# Side-chain substitutions in a minibinder against a helix-turn-helix regulator

The target is a helix-turn-helix transcriptional regulator from Bacillota.

Target sequence: MPKPRTQSGEKNLISQRLIELRKTHNMSQRDLAYKLQLAGYDMDKNVITRIETNKRYVTDLELKAIAEIFQVSYIFLIDGKDE

Starting binder sequence: DEDDVEAEAGMTDEEKVENIRQLIVGIEALLAHLNALHADGAISSALAADVRQNLINDVEDYMASVRRNRDKSPLTAEYDSLMSQLEILLRKVQ

Computed backbone of the complex, before any changes:
């Protein structure tokens, strides 16, 4: 079974908002990877880069981790809606 | 799909050199923070070791980037200086 993609061929829905959140918090991709790793999530800088460039799918565990770091809702990450 | 290659796309040698300088400063700050958290007992030795290994991998990735770019660039002296700084940083992280 082919894995799901957007109509433009993208592998995830959160890339743009992740970039915006990271830059708003003055964080490099390595800074974000560091914080995720301290929280116990096995996500390195290369994982972050591939998510932000839409070259990688995002698991529900990874989505939860990102939402927790930035204190944002899953709906914001997935759909761009404030809740 | 090489993430390091995409990160370098569109950058001049001057921009690459400055990016690596800022990385070195950033990793030194993260290492200091990691060591403080571990010393304070805020994280386990196992977690500290895992995160430290990721910092080591980052330093090694930038050393590889310096090696890739050095001979293709007029900024050989700048890249050599960065390699020396990265070697020192690697010893600190290990």
């Amino acid at each position: 079974m082919p894995k799901p993609r957007t109509q433009s061929g993208e592998k995830n829905l959160i890339s743009q908002r992740l970039i915006e959140l990271r830059k708003t918090h003055n964080m490099s991709q390595r800074d974000l990877a560091y914080k995720l790793q301290l929280a116990g999530y096995d996500m390195d800088k290369n994982v972050i880069t591939r998510i932000e460039t839409n070259k990688r799918y995002v698991t529900d565990l990874e989505l939860k981790a990102i939402a927790e770091i930035f204190q944002v809702s899953y709906i914001f990450l997935i759909d761009g809606k404030d809740e | 799909d090489e993430d390091d290659v995409e990160a370098e796309a569109g950058m001049t040698d001057e921009e690459k050199v400055e990016n690596i300088r800022q990385l070195i400063v950033g990793i030194e700050a993260l290492l200091a923070h990691l060591n403080a958290l571990h010393a304070d007992g805020a994280i386990s030795s196992a977690l500290a070791a895992d995160v430290r290994q990721n910092l080591i991998n980052d330093v090694e990735d930038y050393m590889a980037s310096v090696r890739r770019n050095r001979d293709k660039s007029p900024l050989t002296a700048e890249y050599d200086s960065l390699m020396s700084q990265l070697e020192i940083l690697l010893r600190k992280v290990q």

All structures and effects on binding described here are computed, so they stand as plausible estimates rather than measurements.

## Helices 2 and 3 opposite target R30 and Y34

The first step makes the substitution D58→E in binder helix 3, and the modelled interface improves. Both aspartate and glutamate lie against target R30 and form a salt bridge with it, but the binder shifts its position. The extra methylene may let the charges pair while the surrounding surfaces settle more comfortably. This variant becomes the running best.

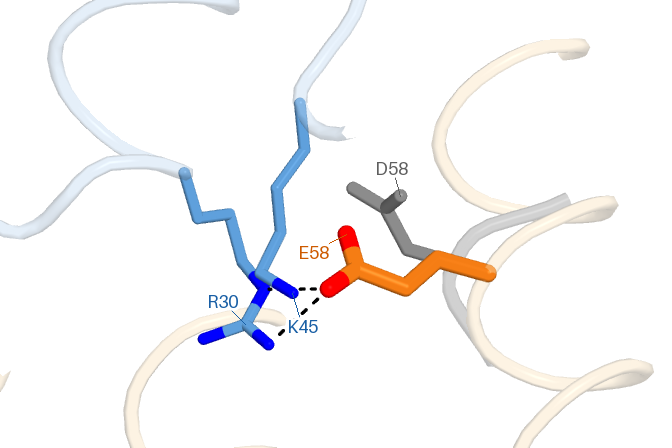
Binder D58→E beside target R30 and K45, with the old side chain in gray, the new one in orange and target residues in blue. In every panel, a dashed line is a polar contact in that particular model; the text goes by what most predictions agree on, which may be fewer bonds.

With L30→R in binder helix 2, the modelled interface deteriorates sharply. The leucine rests against target R30 and Y34 and has a backbone hydrogen bond to the tyrosine, whereas the arginine variant cannot be placed reliably. In this setting, a positive charge so near target R30 may be poorly compensated. The running best keeps L30.

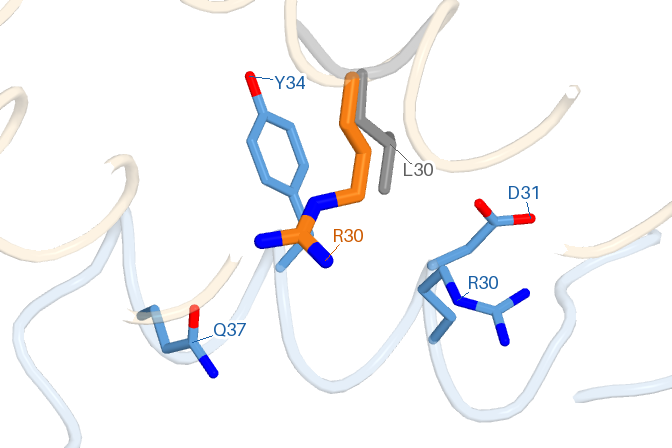
Binder L30→R, overlaid on the earlier pose, with target R30, D31, Y34 and Q37.

Substituting L23→W in the same helix also causes a large deterioration. Binder L23 touches target R30, and with tryptophan there, no dependable binding arrangement emerges. The indole ring probably needs more room than is available beside the arginine, and it is not retained.

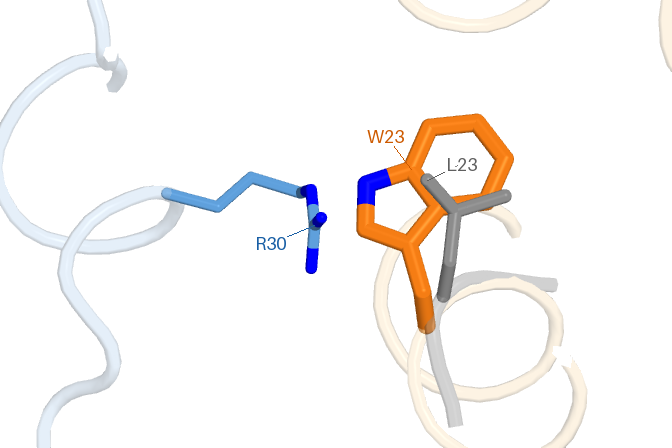
Binder L23→W, superimposed on the earlier pose, next to target R30.

The next step tries L30→F, and the modelled interface deteriorates. Phenylalanine keeps contact with target Y34 but exchanges target R30 for L38, and the backbone hydrogen bond disappears. As the binder shifts, its H33 loses hold of target Y34, and its L34 loses a backbone hydrogen bond to that residue. The rigid ring seems to disturb the whole group around the tyrosine, so leucine stays.

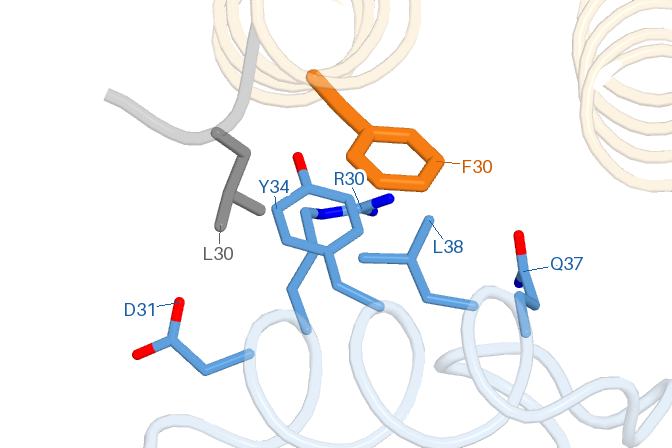
Binder L30→F among target R30, D31, Y34, Q37 and L38.

## The acidic amino terminus and the central contact surface

When V5→E, V51→K, N54→L and Y62→D are made together, the modelled interface deteriorates severely. In the running best, V51 sits against target Y34, Q37 and L38, N54 hydrogen-bonds to target Q37, and Y62 grazes target R30 and K45; binder V5 has no lasting contact. The variant has no trustworthy pose and is dropped. A charge in the nonpolar patch or the loss of the amide could be responsible, but their effects cannot be separated.

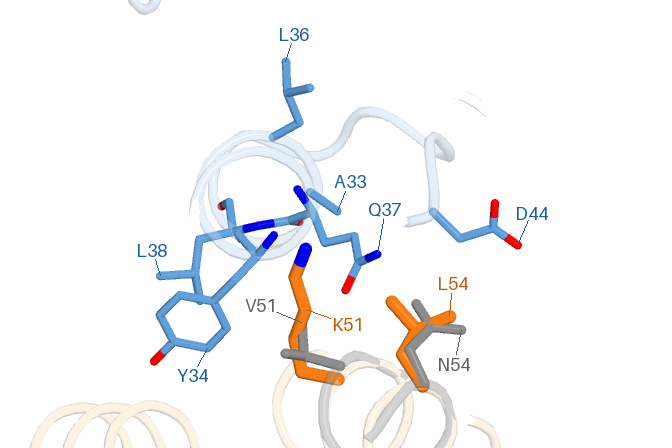
Binder V51→K and N54→L, overlaid on the earlier pose, near target Y34, Q37 and L38.

D3→E, in binder helix 1, leaves the modelled interface essentially unchanged. The aspartate has no consistent partner in this pose, and the longer glutamate only brushes target R50. So marginal a contact presumably adds little, and the running best retains D3.

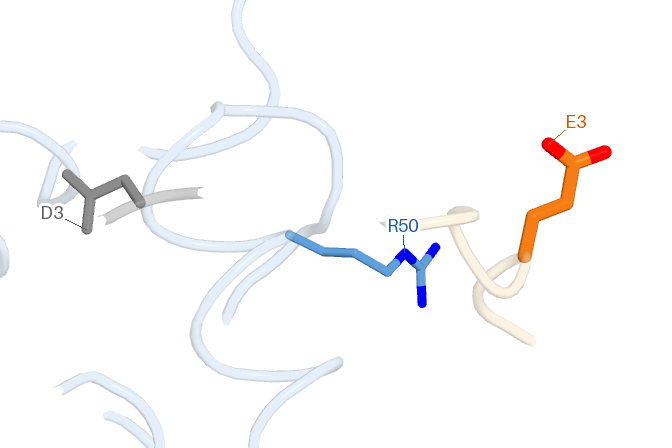
Binder D3→E near target R50, with the old binder superimposed on the new pose.

Combining D1→Y, E6→L, H33→V and L34→F brings a large deterioration, and the variant is set aside without a reliable pose. Binder D1 has no regular partner, but E6 forms a salt bridge with target K55, while binder H33 and the L34 backbone hydrogen-bond to target Y34. Leucine and valine cannot reproduce those side-chain interactions, and phenylalanine may crowd the tyrosine. Any of these changes could contribute.

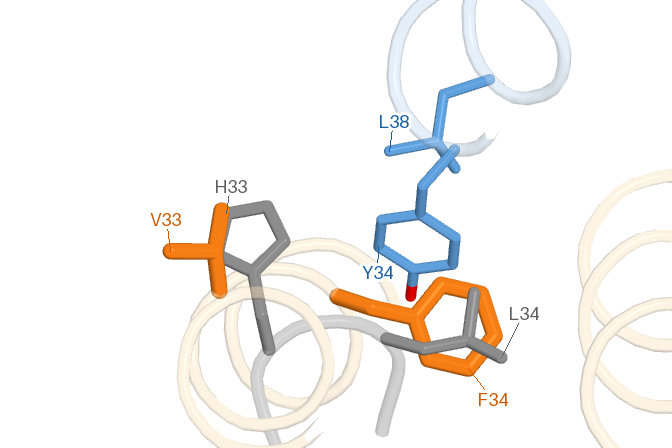
Binder L34→F and H33→V with target Y34 and L38.

## Around target R30 and along the interface margins

The single substitution E58→L makes the modelled interface deteriorate drastically. Leucine is of roughly similar size to glutamate but cannot form its salt bridge with target R30, and the binder no longer finds a convincing position. This suggests that the charge matters here beyond simply filling space. Binder E58 is kept.

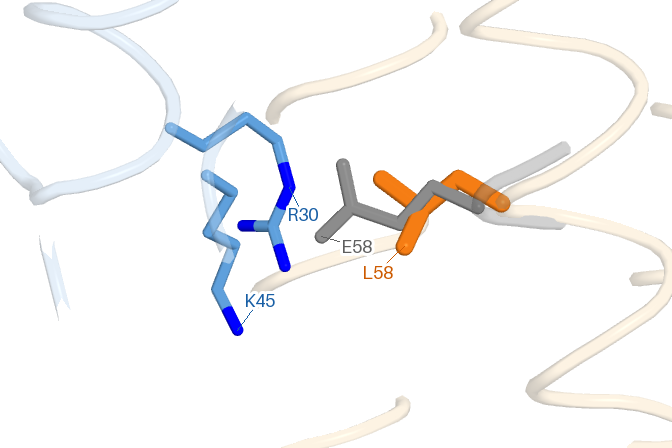
Binder E58→L, placed on the earlier pose, with target R30 and K45.

A step joining D3→E, V5→E, H33→E and E58→D likewise produces a severe deterioration. Binder positions 3 and 5 have no stable contacts to lose, but the set removes the histidine that engages target Y34 and shortens the acid paired with target R30. These are the likelier causes, although the uncertain pose leaves the new contacts unknown. None of the substitutions is carried forward.

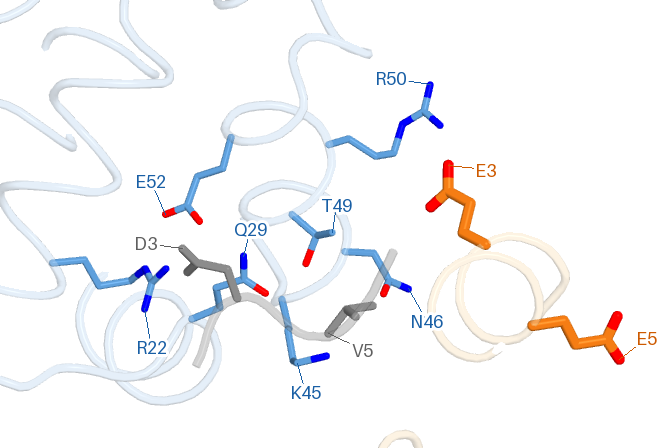
Binder D3→E and V5→E, overlaid on the earlier pose, with target residues including K45, N46, T49 and R50.

Under D1→E, E2→Y, L34→F and E58→Y, the modelled interface again deteriorates greatly, leaving no credible pose. The binder's first two residues do not regularly touch the target. More plausibly, the damage comes from losing the carboxylate at target R30, adding bulk beside target Y34, or both. The running best stands.

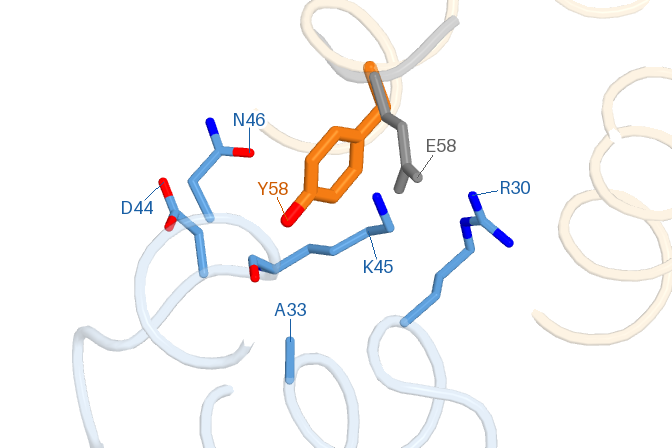
Binder E58→Y, superimposed on the earlier pose, with target R30, A33, D44, K45 and N46.

With L23→G, the modelled interface improves greatly. Where leucine presses against target R30, glycine hardly meets it, and binder Y62 gains a hydrogen bond to that arginine. Although glycine usually costs a helix some stability, removing the side chain may free target R30 to reach its polar partners. That reading also fits the result with tryptophan. G23 joins E58 in the running best.

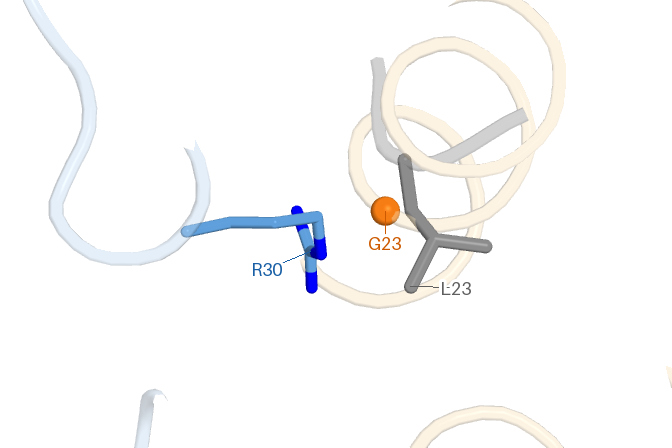
Binder L23→G beside target R30.

D3→W makes no appreciable difference to the modelled interface. In the current running best, D3 forms a salt bridge with target R50. Tryptophan instead lies across target N46, T49 and R50 and hydrogen-bonds to the asparagine. The exchange appears to be about even, and the binder keeps its aspartate.

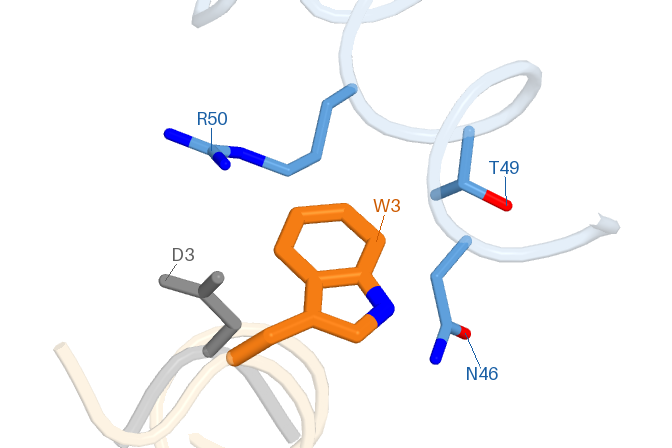
Binder D3→W with target N46, T49 and R50.

## The patch formed by target Y34, Q37 and L38

The set D3→E, L34→W, L37→I and N54→A causes the modelled interface to deteriorate sharply. Beforehand, these binder positions contact target R50, Y34, L38 and Q37, respectively; afterwards, the pose is too uncertain to read. Tryptophan may overfill the space at the tyrosine, isoleucine changes the packing shape, and alanine cannot keep the side-chain hydrogen bond to target Q37. No single cause is isolated, and the set is discarded.

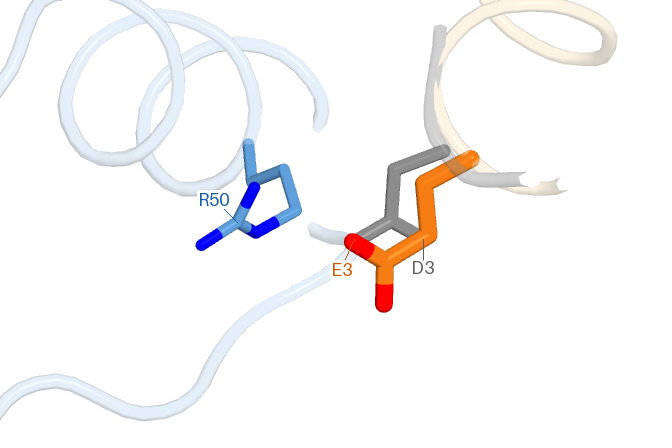
Binder D3→E, placed on the earlier pose, near target R50.

Introducing V5→E, H33→A, A48→L and V51→K also leads to a large deterioration, with no well-defined complex. Binder V5 and A48 lack persistent contacts, whereas H33 hydrogen-bonds to target Y34 and V51 lies against target Y34 and Q37. Both variants containing V51→K fare badly, as might be expected of a charge in a close-packed site, but each carries other substitutions. The running best is unchanged.

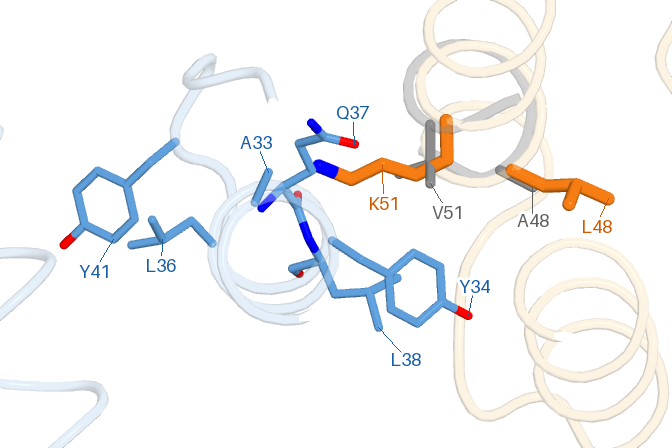
Binder V51→K and A48→L, overlaid on the earlier pose, near target Y34, Q37, L38 and Y41.

## Binder position 30 and target R30, D31 and Y34

L30→R is tried again, now alongside G23, and the modelled interface deteriorates. This time the binder's arginine has a defined position against target R30 and Y34, with a salt bridge to target D31 and a backbone hydrogen bond to the tyrosine. The binder's amino terminus also gains contacts with target K45 and N46. However, binder I27 and I43 lose their packing against target R30 and L38, respectively. Those losses, perhaps with repulsion between the arginines, seem to outweigh the gains, and L30 remains.

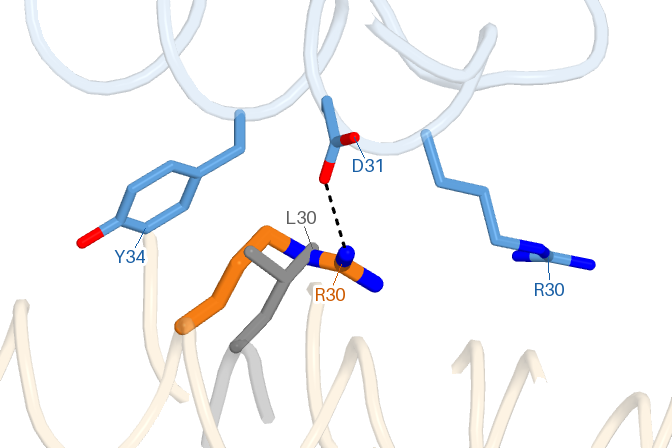
Binder L30→R with target R30, D31 and Y34.

When L30→R is accompanied by D1→S, D40→S and Y62→D, the modelled interface improves. Binder R30 again pairs with target D31 and lies against target Y34, while sitting close to the like charge of target R30. Binder D62 replaces the former hydrogen bond to target R30 with a salt bridge, and binder E58 gains a backbone hydrogen bond there. Neither serine makes a lasting contact. Packing by binder I27 and I43 is again lost, as is the hydrogen bond from binder N54 to target Q37.

Since L30→R alone is unfavorable, the benefit depends on its companions. D62 may offset the crowding of positive charges, although no variant isolates its contribution. All four substitutions enter the running best.

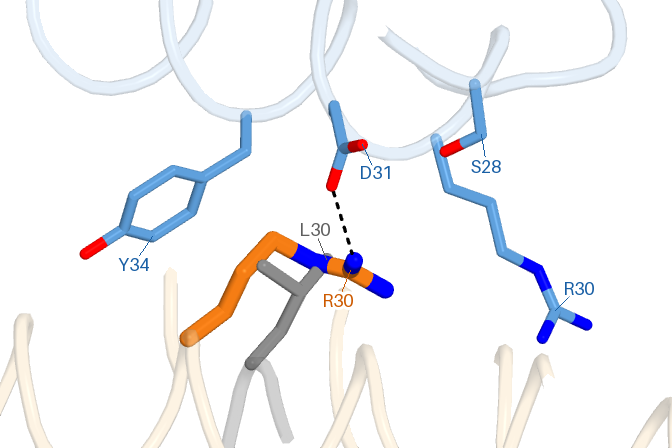
Binder L30→R amid target S28, R30, D31 and Y34.

With binder substitutions R30→N, L34→E, L47→I and E58→D, the modelled interface deteriorates. Asparagine reduces the salt bridge with target D31 to a hydrogen bond and no longer touches target R30. Binder E34 lies against target Y34, I47 preserves contact with target L38, and D58 forms a salt bridge with target R30. Elsewhere, binder D3 and D4 gain salt bridges to target K55 and K45, and binder I43 regains target L38. Given these gains, the contacts do not readily explain the outcome, though weaker pairing with target D31 may contribute. The set is not adopted.

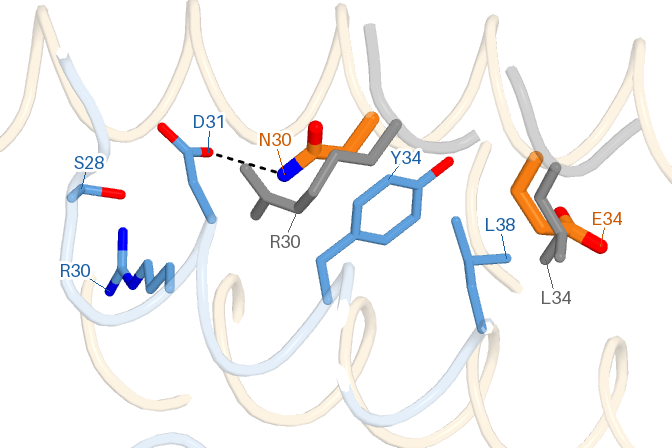
Binder R30→N and L34→E with target S28, R30, D31, Y34 and L38.

## The interface as a whole

The overall best design carries D1→S, L23→G, L30→R, D40→S, D58→E and Y62→D. Its modelled interface is greatly improved over the start and is predicted with confidence.

Final binder sequence: SEDDVEAEAGMTDEEKVENIRQGIVGIEARLAHLNALHASGAISSALAADVRQNLINEVEDDMASVRRNRDKSPLTAEYDSLMSQLEILLRKVQ

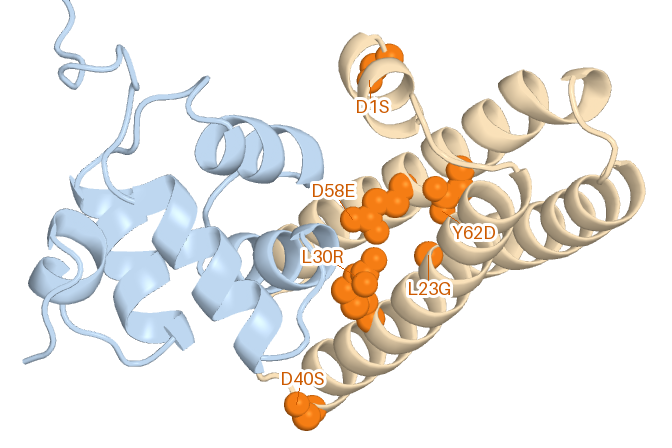
The final complex, with the target in pale blue, the binder in pale orange and side chains that differ from the start as orange spheres.

The predictions favor a binder that gives target R30 both room and acidic partners. The clearest evidence comes from single substitutions: glycine is preferred to leucine or tryptophan at binder position 23, and glutamate to aspartate or leucine at position 58. At binder position 30, leucine is preferred to phenylalanine or to arginine introduced alone. Arginine can reach target D31, but is favored only in the combination that includes D62 and the two serines.

Around target Y34, Q37 and L38, the favored binder surface keeps H33 for hydrogen bonding, the aliphatic L34, L37, L47 and V51, and the small polar N54. Added bulk or charge here accompanies poorer predictions, although that evidence comes from grouped substitutions. At the margin, binder D3 and E6 pair with target R50 and K55, and position 3 also tolerates glutamate or tryptophan. The changes most worth avoiding for predicted binding are those that crowd target R30, remove the acid at binder position 58, or disturb the close fit around target Y34.